Biochemist: Which surface of the target does this nanobody cover?

Structural biologist: The target is the phosphocarrier protein HPr from an Actinomycetes bacterium, and the nanobody sits where the edge of a β-sheet runs alongside a helix. Each structure and each effect on binding discussed here comes from computation, not from measurement.

Biochemist: Here are the sequences, each numbered sequentially from its first residue, with no antibody numbering scheme.

Target: MPDSSAALSAMCEVVVGSAAGLHARPAAIVVQTASKLQAAITIQKDDGPVINARSIMSLLTGGIHQGDRIILRAVGESAQDDVKVMADLIAKELDEGTEHH

Starting nanobody: DVQLVESGGGSVQAGGSLRLSCAASGKTVSDLTVGWFRQAPGKEREGVAAGEGSGRIYYYADSVKGRFTVSLDNAENTVYLQMNSLKPEDTALYYCAAGLEGPRRPLDPSDYDYWGQGTQVTVSS

Predicted starting complex, target first:
Amino acid sequence: MPDSSAALSAMCEVVVGSAAGLHARPAAIVVQTASKLQAAITIQKDDGPVINARSIMSLLTGGIHQGDRIILRAVGESAQDDVKVMADLIAKELDEGTEHH
Amino acid sequence: DVQLVESGGGSVQAGGSLRLSCAASGKTVSDLTVGWFRQAPGKEREGVAAGEGSGRIYYYADSVKGRFTVSLDNAENTVYLQMNSLKPEDTALYYCAAGLEGPRRPLDPSDYDYWGQGTQVTVSS
Repeated sequence: MPDSSAALSAMCEVVVGSAAGLHARPAAIVVQTASKLQAAITIQKDDGPVINARSIMSLLTGGIHQGDRIILRAVGESAQDDVKVMADLIAKELDEGTEHH
Repeated sequence: DVQLVESGGGSVQAGGSLRLSCAASGKTVSDLTVGWFRQAPGKEREGVAAGEGSGRIYYYADSVKGRFTVSLDNAENTVYLQMNSLKPEDTALYYCAAGLEGPRRPLDPSDYDYWGQGTQVTVSS
């Protein structure tokens, strides 16, 4: 274990911004982003199960809706940077509806 | 120019609670990220908690998660740090700091440009 393991972790609370919650297109965007980040990120609502942000199935079954306050935890050398990237993403409205043409 | 004034420090027994205030002027707190930092004698200044002006994102050090809560009051242009279940290890000079474009690392003091003068928190056994 590195001696600076506290510096290799970060945590924040974020209020989910997307109207669809973390389902459908917002969920896909979250997973896609998490897969590109160096840190391993987990999501937890209340005392519920810890969700791997890189797992679409875990995320979709998490029951996370708009306005939910969730906890993000990141582990890795980029943890503080990555948790902020993910928190910013989750706080936004990610689904602009079905107006793709 | 942003000015920050901390208040609410004091002495409490372990297990007690305190609420720190960070009154901002020069800009609205809704346009800032406000971080709380602390420095004990002989130690480096460390990040404790931070809140983004949107009210949607809050950051906490592992050592204070579940005990400390950041909140914002836009009407008073003030950010609060509610400290519960205080421990002697929480004894420190507490500072608030502000970042205009959102610090990249919200618990890293080097990412903040504006600083208050600090308020002392002392927790006795």

How do they meet?

Structural biologist: The nanobody's CDR2 follows the target's strand, with Arg56 and Tyr58 making backbone hydrogen bonds to Val15 and Glu13. Ile57 nestles between the strand's Val14 and the helix's Ala87, Asp88 and Ala91. From CDR3, Arg104 forms a salt bridge with the target's Asp81.

Biochemist: The first trial is E52Y+Y58L, both in CDR2. What happens?

Structural biologist: Predicted binding is stronger. The binder's Glu52 has a salt bridge with the target's Lys84 but sits near the like-charged Asp88. Tyrosine gives up that bridge, and instead lies against Asp88 and hydrogen-bonds to it. Leu58 keeps the backbone bond to Glu13 and adds contact with the target's Arg69. The binder's Gly55 also gains a backbone hydrogen bond to Arg69, while its Tyr60 loses one to Met11. Relieved repulsion and closer packing may both help, though neither change is isolated. This becomes the current lead.

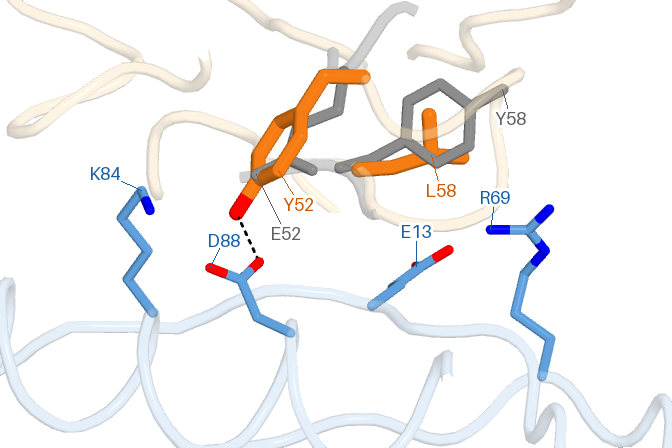
E52Y+Y58L near the target's Glu13, Arg69, Lys84 and Asp88, with old side chains in gray, new ones in orange and target residues in blue. In every panel, a dashed line is a polar contact in that particular model; the discussion ignores those that don't recur across predictions.

Biochemist: What does Y59D do?

Structural biologist: Predicted binding is much weaker. The binder's Tyr59 rests against Cys12 on the target's strand, and with aspartate there the complex cannot be placed reliably. A short, charged side chain is probably a poor substitute for a ring covering a nonpolar spot.

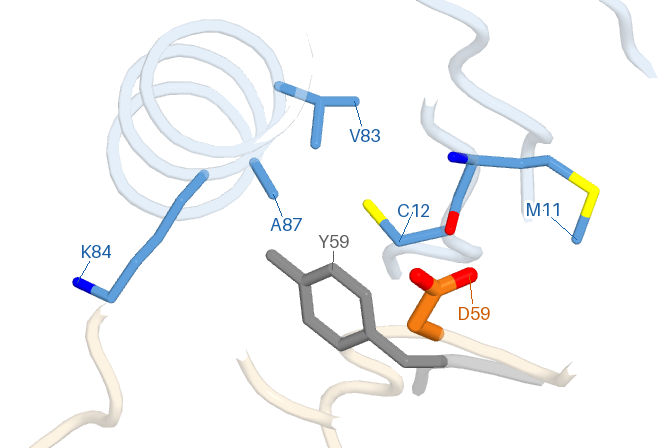
Y59D laid onto the current lead's pose, with the target's Met11, Cys12, Val83, Lys84 and Ala87.

Biochemist: And Y59K+P103L?

Structural biologist: The predicted effect is strongly negative. The ring against Cys12 goes, as does a CDR3 proline that touches the target's Lys84, and no dependable binding geometry emerges. That fits position 59 disliking charge of either sign, but losing the proline's rigidity could matter too.

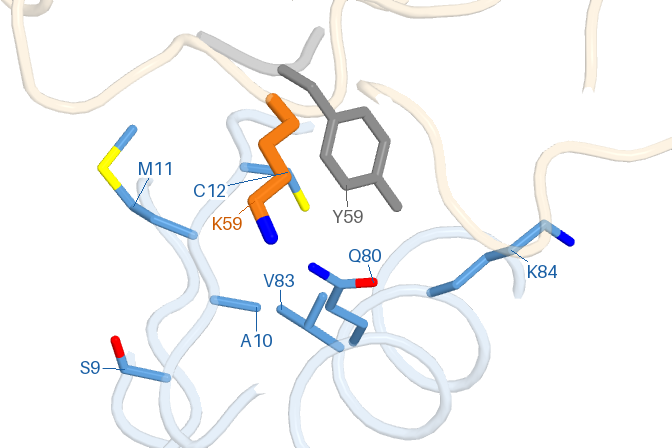
Y59K laid onto the current lead's pose, with target residues including Cys12, Val83 and Lys84.

Biochemist: What about G99D+R105N, in CDR3?

Structural biologist: This pair gives stronger predicted binding. Neither glycine nor aspartate at 99 makes lasting contact with the target, and Asn105 leans on the target's Gln80 as the arginine does, so the contacts don't explain the gain. An effect on the loop's shape or charge is possible. Both changes enter the current lead.

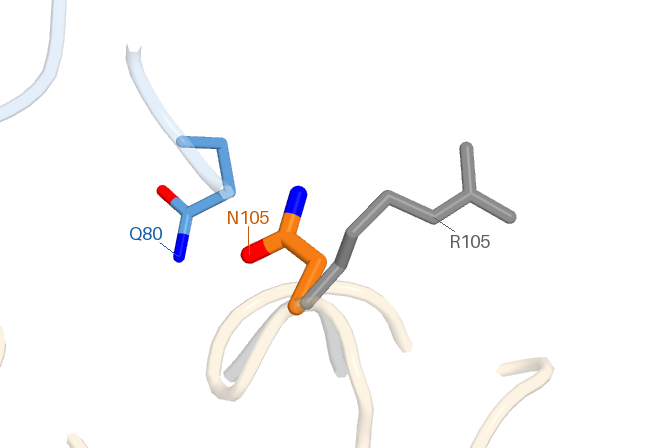
R105N beside the target's Gln80.

Biochemist: Suppose that position then changes again, with N105S?

Structural biologist: The predicted effect is negative. Serine loses the asparagine's steady contact with Gln80, presumably because it is too short to reach. The binder's Tyr60 also comes away from the target's Glu13. The asparagine stays.

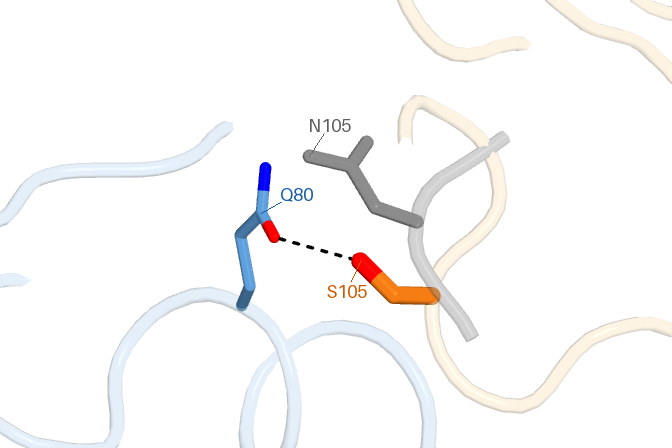
N105S with the target's Gln80.

Biochemist: How does L58I fare?

Structural biologist: It makes predicted binding weaker. Isoleucine keeps the backbone bond to Glu13 but loses leucine's contact with Arg69, and a new contact between the binder's Tyr59 and the target's Lys84 does not compensate. The two side chains are isomers, so shape is the likely issue: isoleucine branches nearer the backbone, while leucine carries its bulk farther out.

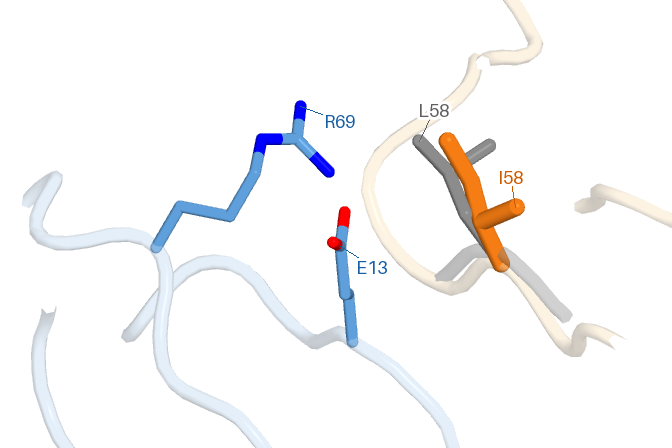
L58I beside the target's Glu13 and Arg69.

Biochemist: What comes of L58N+R104D?

Structural biologist: Far weaker predicted binding. Asn58 holds the backbone bond to Glu13 but leaves Arg69. Asp104 only grazes the target's Lys84, and the arginine's salt bridge to Asp81 is gone. Elsewhere on the binder, Tyr59 picks up Lys84, and Asn105 trades its packing against Gln80 for a hydrogen bond. Putting an acid where a positive charge meets the target's acid is plausibly costly, though either change could contribute.

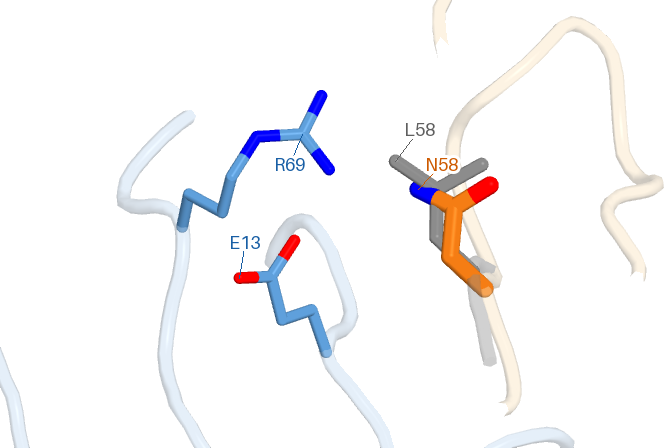
L58N with the target's Glu13 and Arg69.

Biochemist: And if L58N has a different partner, in R56A+L58N?

Structural biologist: Again the predicted effect is large and negative, and now the binder's position is uncertain. In the current lead, Arg56 pairs with the backbone of the target's Val15, lies against that residue, and hydrogen-bonds to the backbone of Ala91. Alanine could keep the backbone pairing but has little side chain to offer. With Leu58 also replaced, the grip on the strand may loosen at both positions.

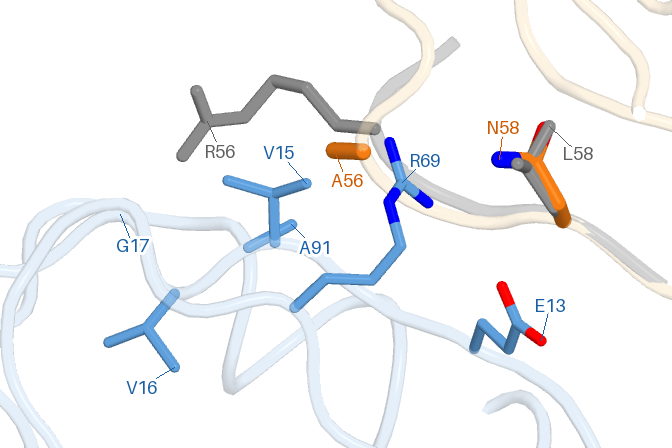
R56A+L58N laid onto the current lead's pose, with target residues including Glu13, Val15, Arg69 and Ala91.

Biochemist: What is the result of D111N?

Structural biologist: Predicted binding comes out weaker. This CDR3 position has no persistent contact with the target as either residue, so the interface offers no explanation. The aspartate's charge might help organize the loop, but that is a guess.

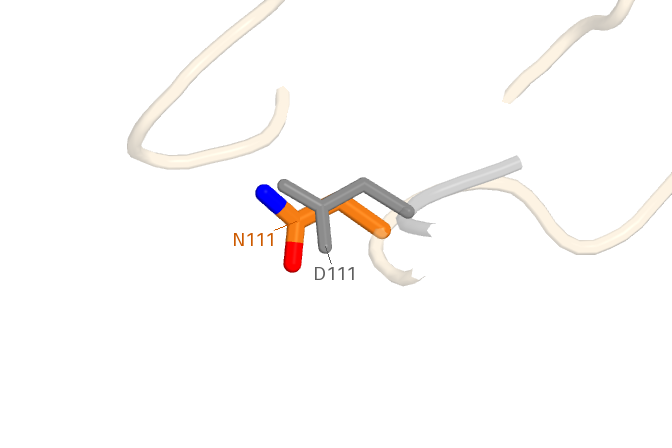
D111N in the binder, with no target residue near enough to be drawn.

Biochemist: What about L58P?

Structural biologist: It has a strongly negative predicted effect. Leu58 provides both the backbone bond to Glu13 and the contact with Arg69, and the proline variant has no trustworthy docked arrangement. Proline lacks an amide hydrogen and restricts the backbone, so it probably disrupts the pairing of the strands.

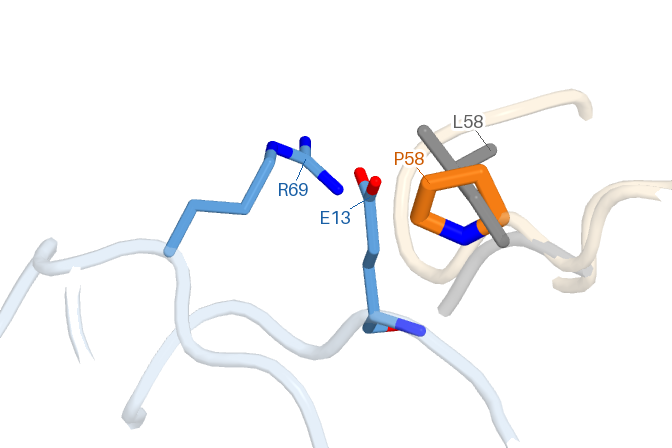
L58P laid onto the current lead's pose, beside the target's Glu13 and Arg69.

Biochemist: How does R104Y turn out?

Structural biologist: Predicted binding is far weaker. The salt bridge to Asp81 gives way to a tyrosine that only brushes Asp81 and Lys84. The binder's Leu58 also slips off Arg69, while Tyr59 gains contact with Lys84. As a single change, this shows that Arg104 matters in the model, and it suggests that bulk cannot replace the positive charge.

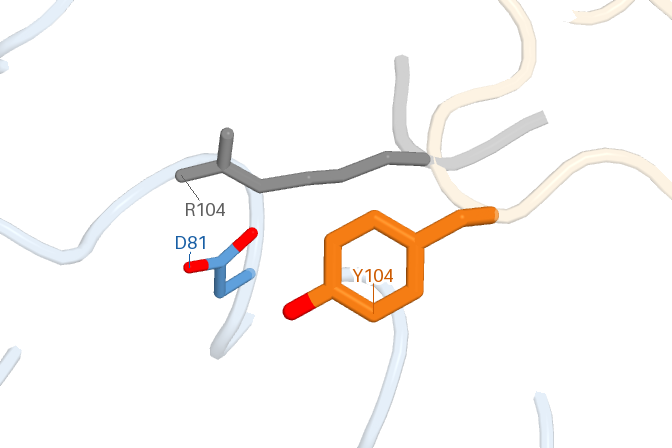
R104Y near the target's Asp81.

Biochemist: And R56N+L58M?

Structural biologist: The predicted effect is sharply negative, and the binding mode is left unresolved. Asparagine is much shorter than the arginine that contacts Val15 and Ala91. Methionine remains hydrophobic but is more flexible than the leucine against Arg69. Either could be responsible.

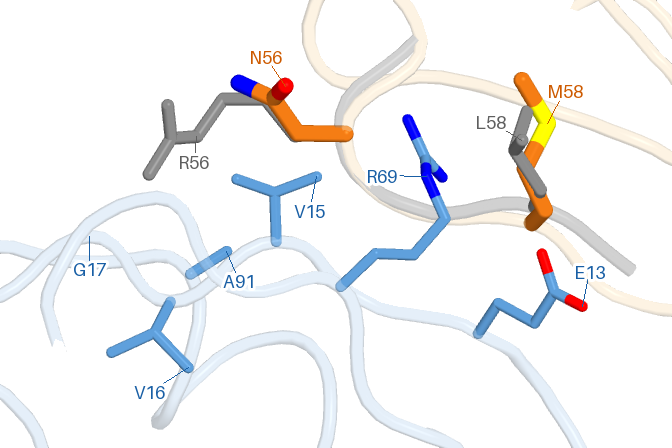
R56N+L58M with target residues including Glu13, Val15, Arg69 and Ala91.

Biochemist: What does R56F+Y59D give?

Structural biologist: Much weaker predicted binding, with no reliable placement on the target. Phenylalanine cannot make the arginine's side-chain hydrogen bond, and aspartate removes the ring against Cys12. Since Y59D alone is already so damaging, this says little about phenylalanine at 56.

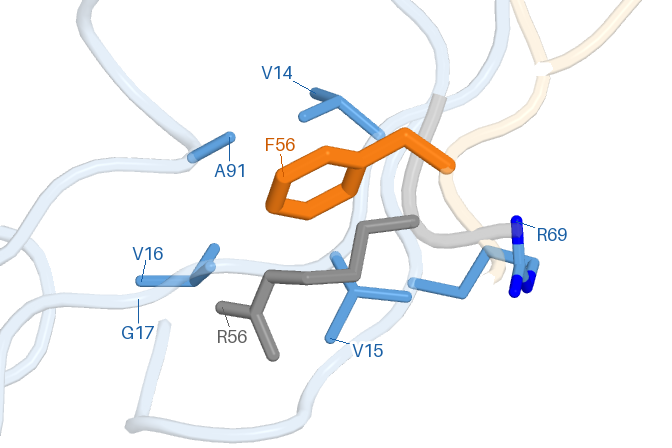
R56F laid onto the current lead's pose, with target residues including Val14, Val15 and Ala91.

Biochemist: What happens with L58K+N105R?

Structural biologist: On balance the predicted effect is negative. Lys58 keeps the backbone bond to Glu13, but replaces leucine's snug contact with a positive charge close to the target's Arg69. Arg105 keeps touching Gln80 and adds a salt bridge to Asp81. Repulsion at 58 may outweigh that bridge, although arginine at 105 is not known to be an advantage in the first place.

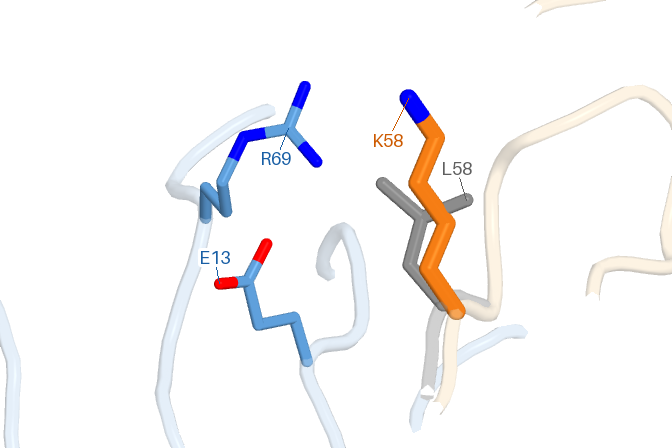
L58K beside the target's Glu13 and Arg69.

Biochemist: How about I57L+P106L?

Structural biologist: Predicted binding becomes much weaker, and the model no longer settles on a convincing complex. The binder's Ile57 fits among the target's Val14, Ala87, Asp88 and Ala91, whereas Pro106 just skims Gln80. Leucine's different branching may fit that groove poorly, or removing the proline may unsettle CDR3. The trial cannot separate the two.

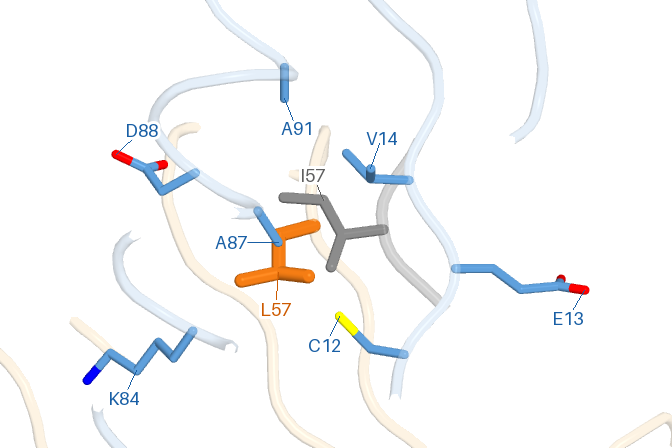
I57L among target residues including Val14, Ala87, Asp88 and Ala91.

Biochemist: And L58P+N105L?

Structural biologist: The predicted effect is heavily negative. The current lead's contacts from these positions, to Glu13, Arg69 and Gln80, give way to an ill-defined complex. Proline at 58 does that by itself, so leucine at 105 cannot be judged.

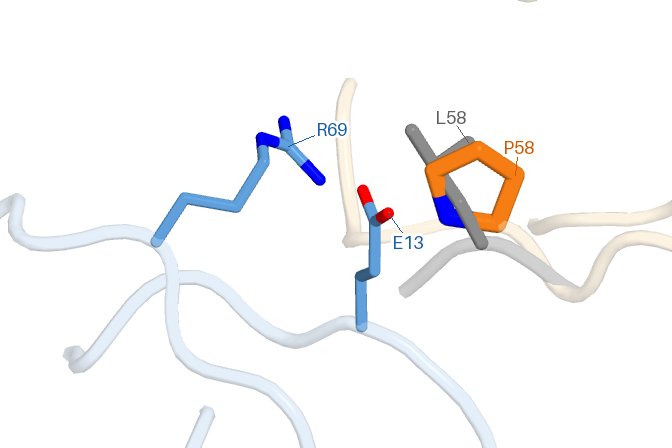
L58P laid onto the current lead's pose, with the target's Glu13 and Arg69.

Biochemist: What does G53N do, in CDR2?

Structural biologist: With this change, predicted binding is stronger. Glycine has no steady contact with the target, and asparagine reaches just far enough to brush Ala91. So light a touch hardly explains the gain, and asparagine may also steady the loop by limiting glycine's flexibility. It joins the current lead.

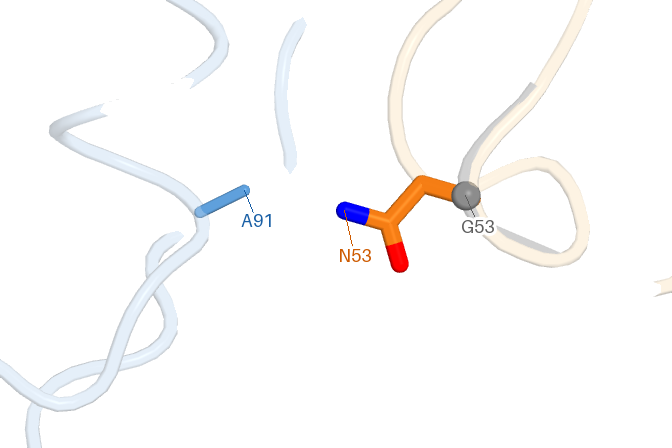
G53N near the target's Ala91.

Biochemist: With Asn53 in place, how does L58I behave?

Structural biologist: Its predicted effect is negative here too. The backbone bond to Glu13 survives and the contact with Arg69 disappears. The binder's Tyr59 and Pro106 gain contact with Lys84, but Arg104 loses its salt bridge to Asp81. The same result in both backgrounds supports a preference for leucine's shape.

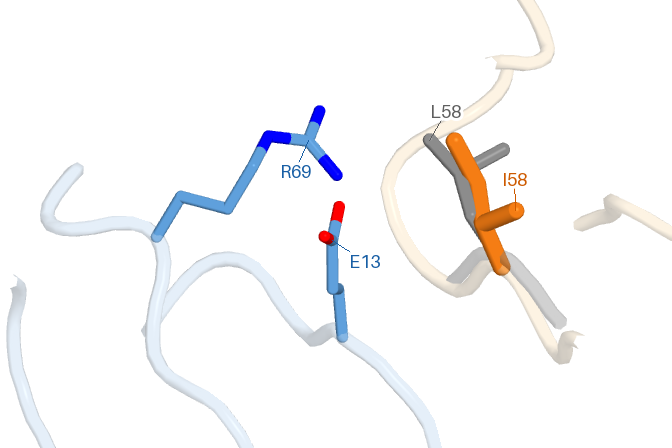
L58I with the target's Glu13 and Arg69.

Biochemist: What about Y52D+R104S?

Structural biologist: Predicted binding is far weaker, and the binder's placement becomes doubtful. Aspartate replaces the tyrosine that hydrogen-bonds to the target's Asp88, and serine removes the charge that pairs with Asp81. Both look unfavorable opposite an acidic stretch of helix, but their shares are unknown.

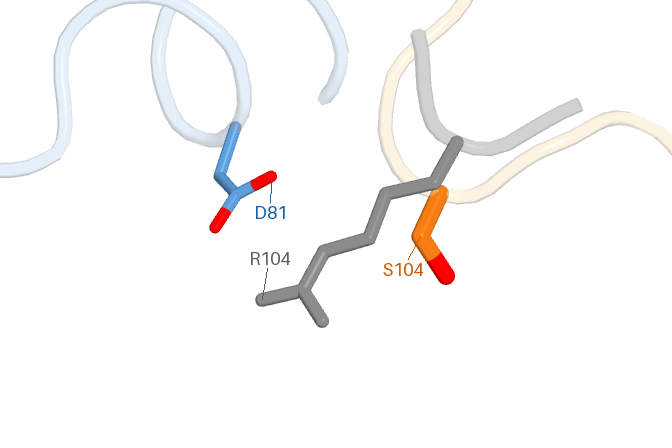
R104S near the target's Asp81.

Biochemist: Which design is best overall?

Structural biologist: The one carrying E52Y+G53N+Y58L+G99D+R105N. Its predicted binding is much stronger than the starting nanobody's, and its interface is modelled with confidence.

Final nanobody: DVQLVESGGGSVQAGGSLRLSCAASGKTVSDLTVGWFRQAPGKEREGVAAGYNSGRILYYADSVKGRFTVSLDNAENTVYLQMNSLKPEDTALYYCAADLEGPRNPLDPSDYDYWGQGTQVTVSS

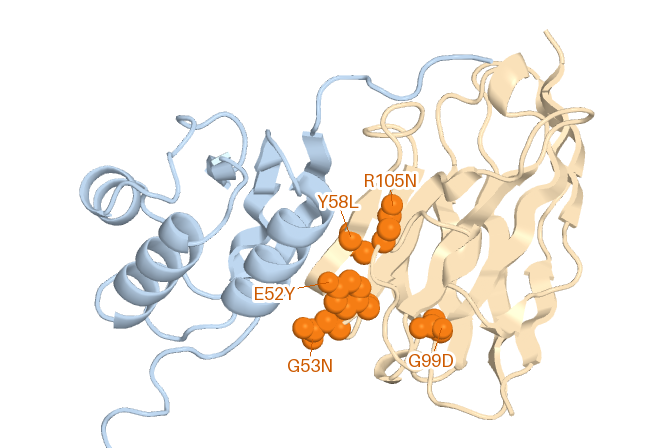
The whole final complex, with the target in pale blue, the binder in pale orange and the side chains that differ from the start as orange spheres.

Biochemist: So what does this target want from a binder?

Structural biologist: Along the target's strand, the predictions favor backbone pairing from binder positions 56 and 58 to Val15 and Glu13, supported by Gly55 bonding to Arg69 and framework Lys65 touching Met11. Leucine does best at 58, against Arg69, and tyrosine at 59, against Cys12. They also favor keeping the long Arg56 on Val15 and Ile57 between strand and helix, though those two are only ever changed alongside other positions.

Along the helix, they favor a neutral hydrogen-bonding ring at 52 facing Asp88, a positive arginine at 104 facing Asp81, and a side chain at 105 that reaches Gln80, as asparagine does. Asn53 and Asp111 are preferred for reasons the contacts leave unclear, and Asp99 comes along without separate evidence.

The predictions argue against proline or isoleucine at 58, aspartate at 59, serine at 105 and giving up Arg104. Less directly, they warn against like charges at the interface, whether an acid facing Asp81 or Asp88 or a lysine beside Arg69.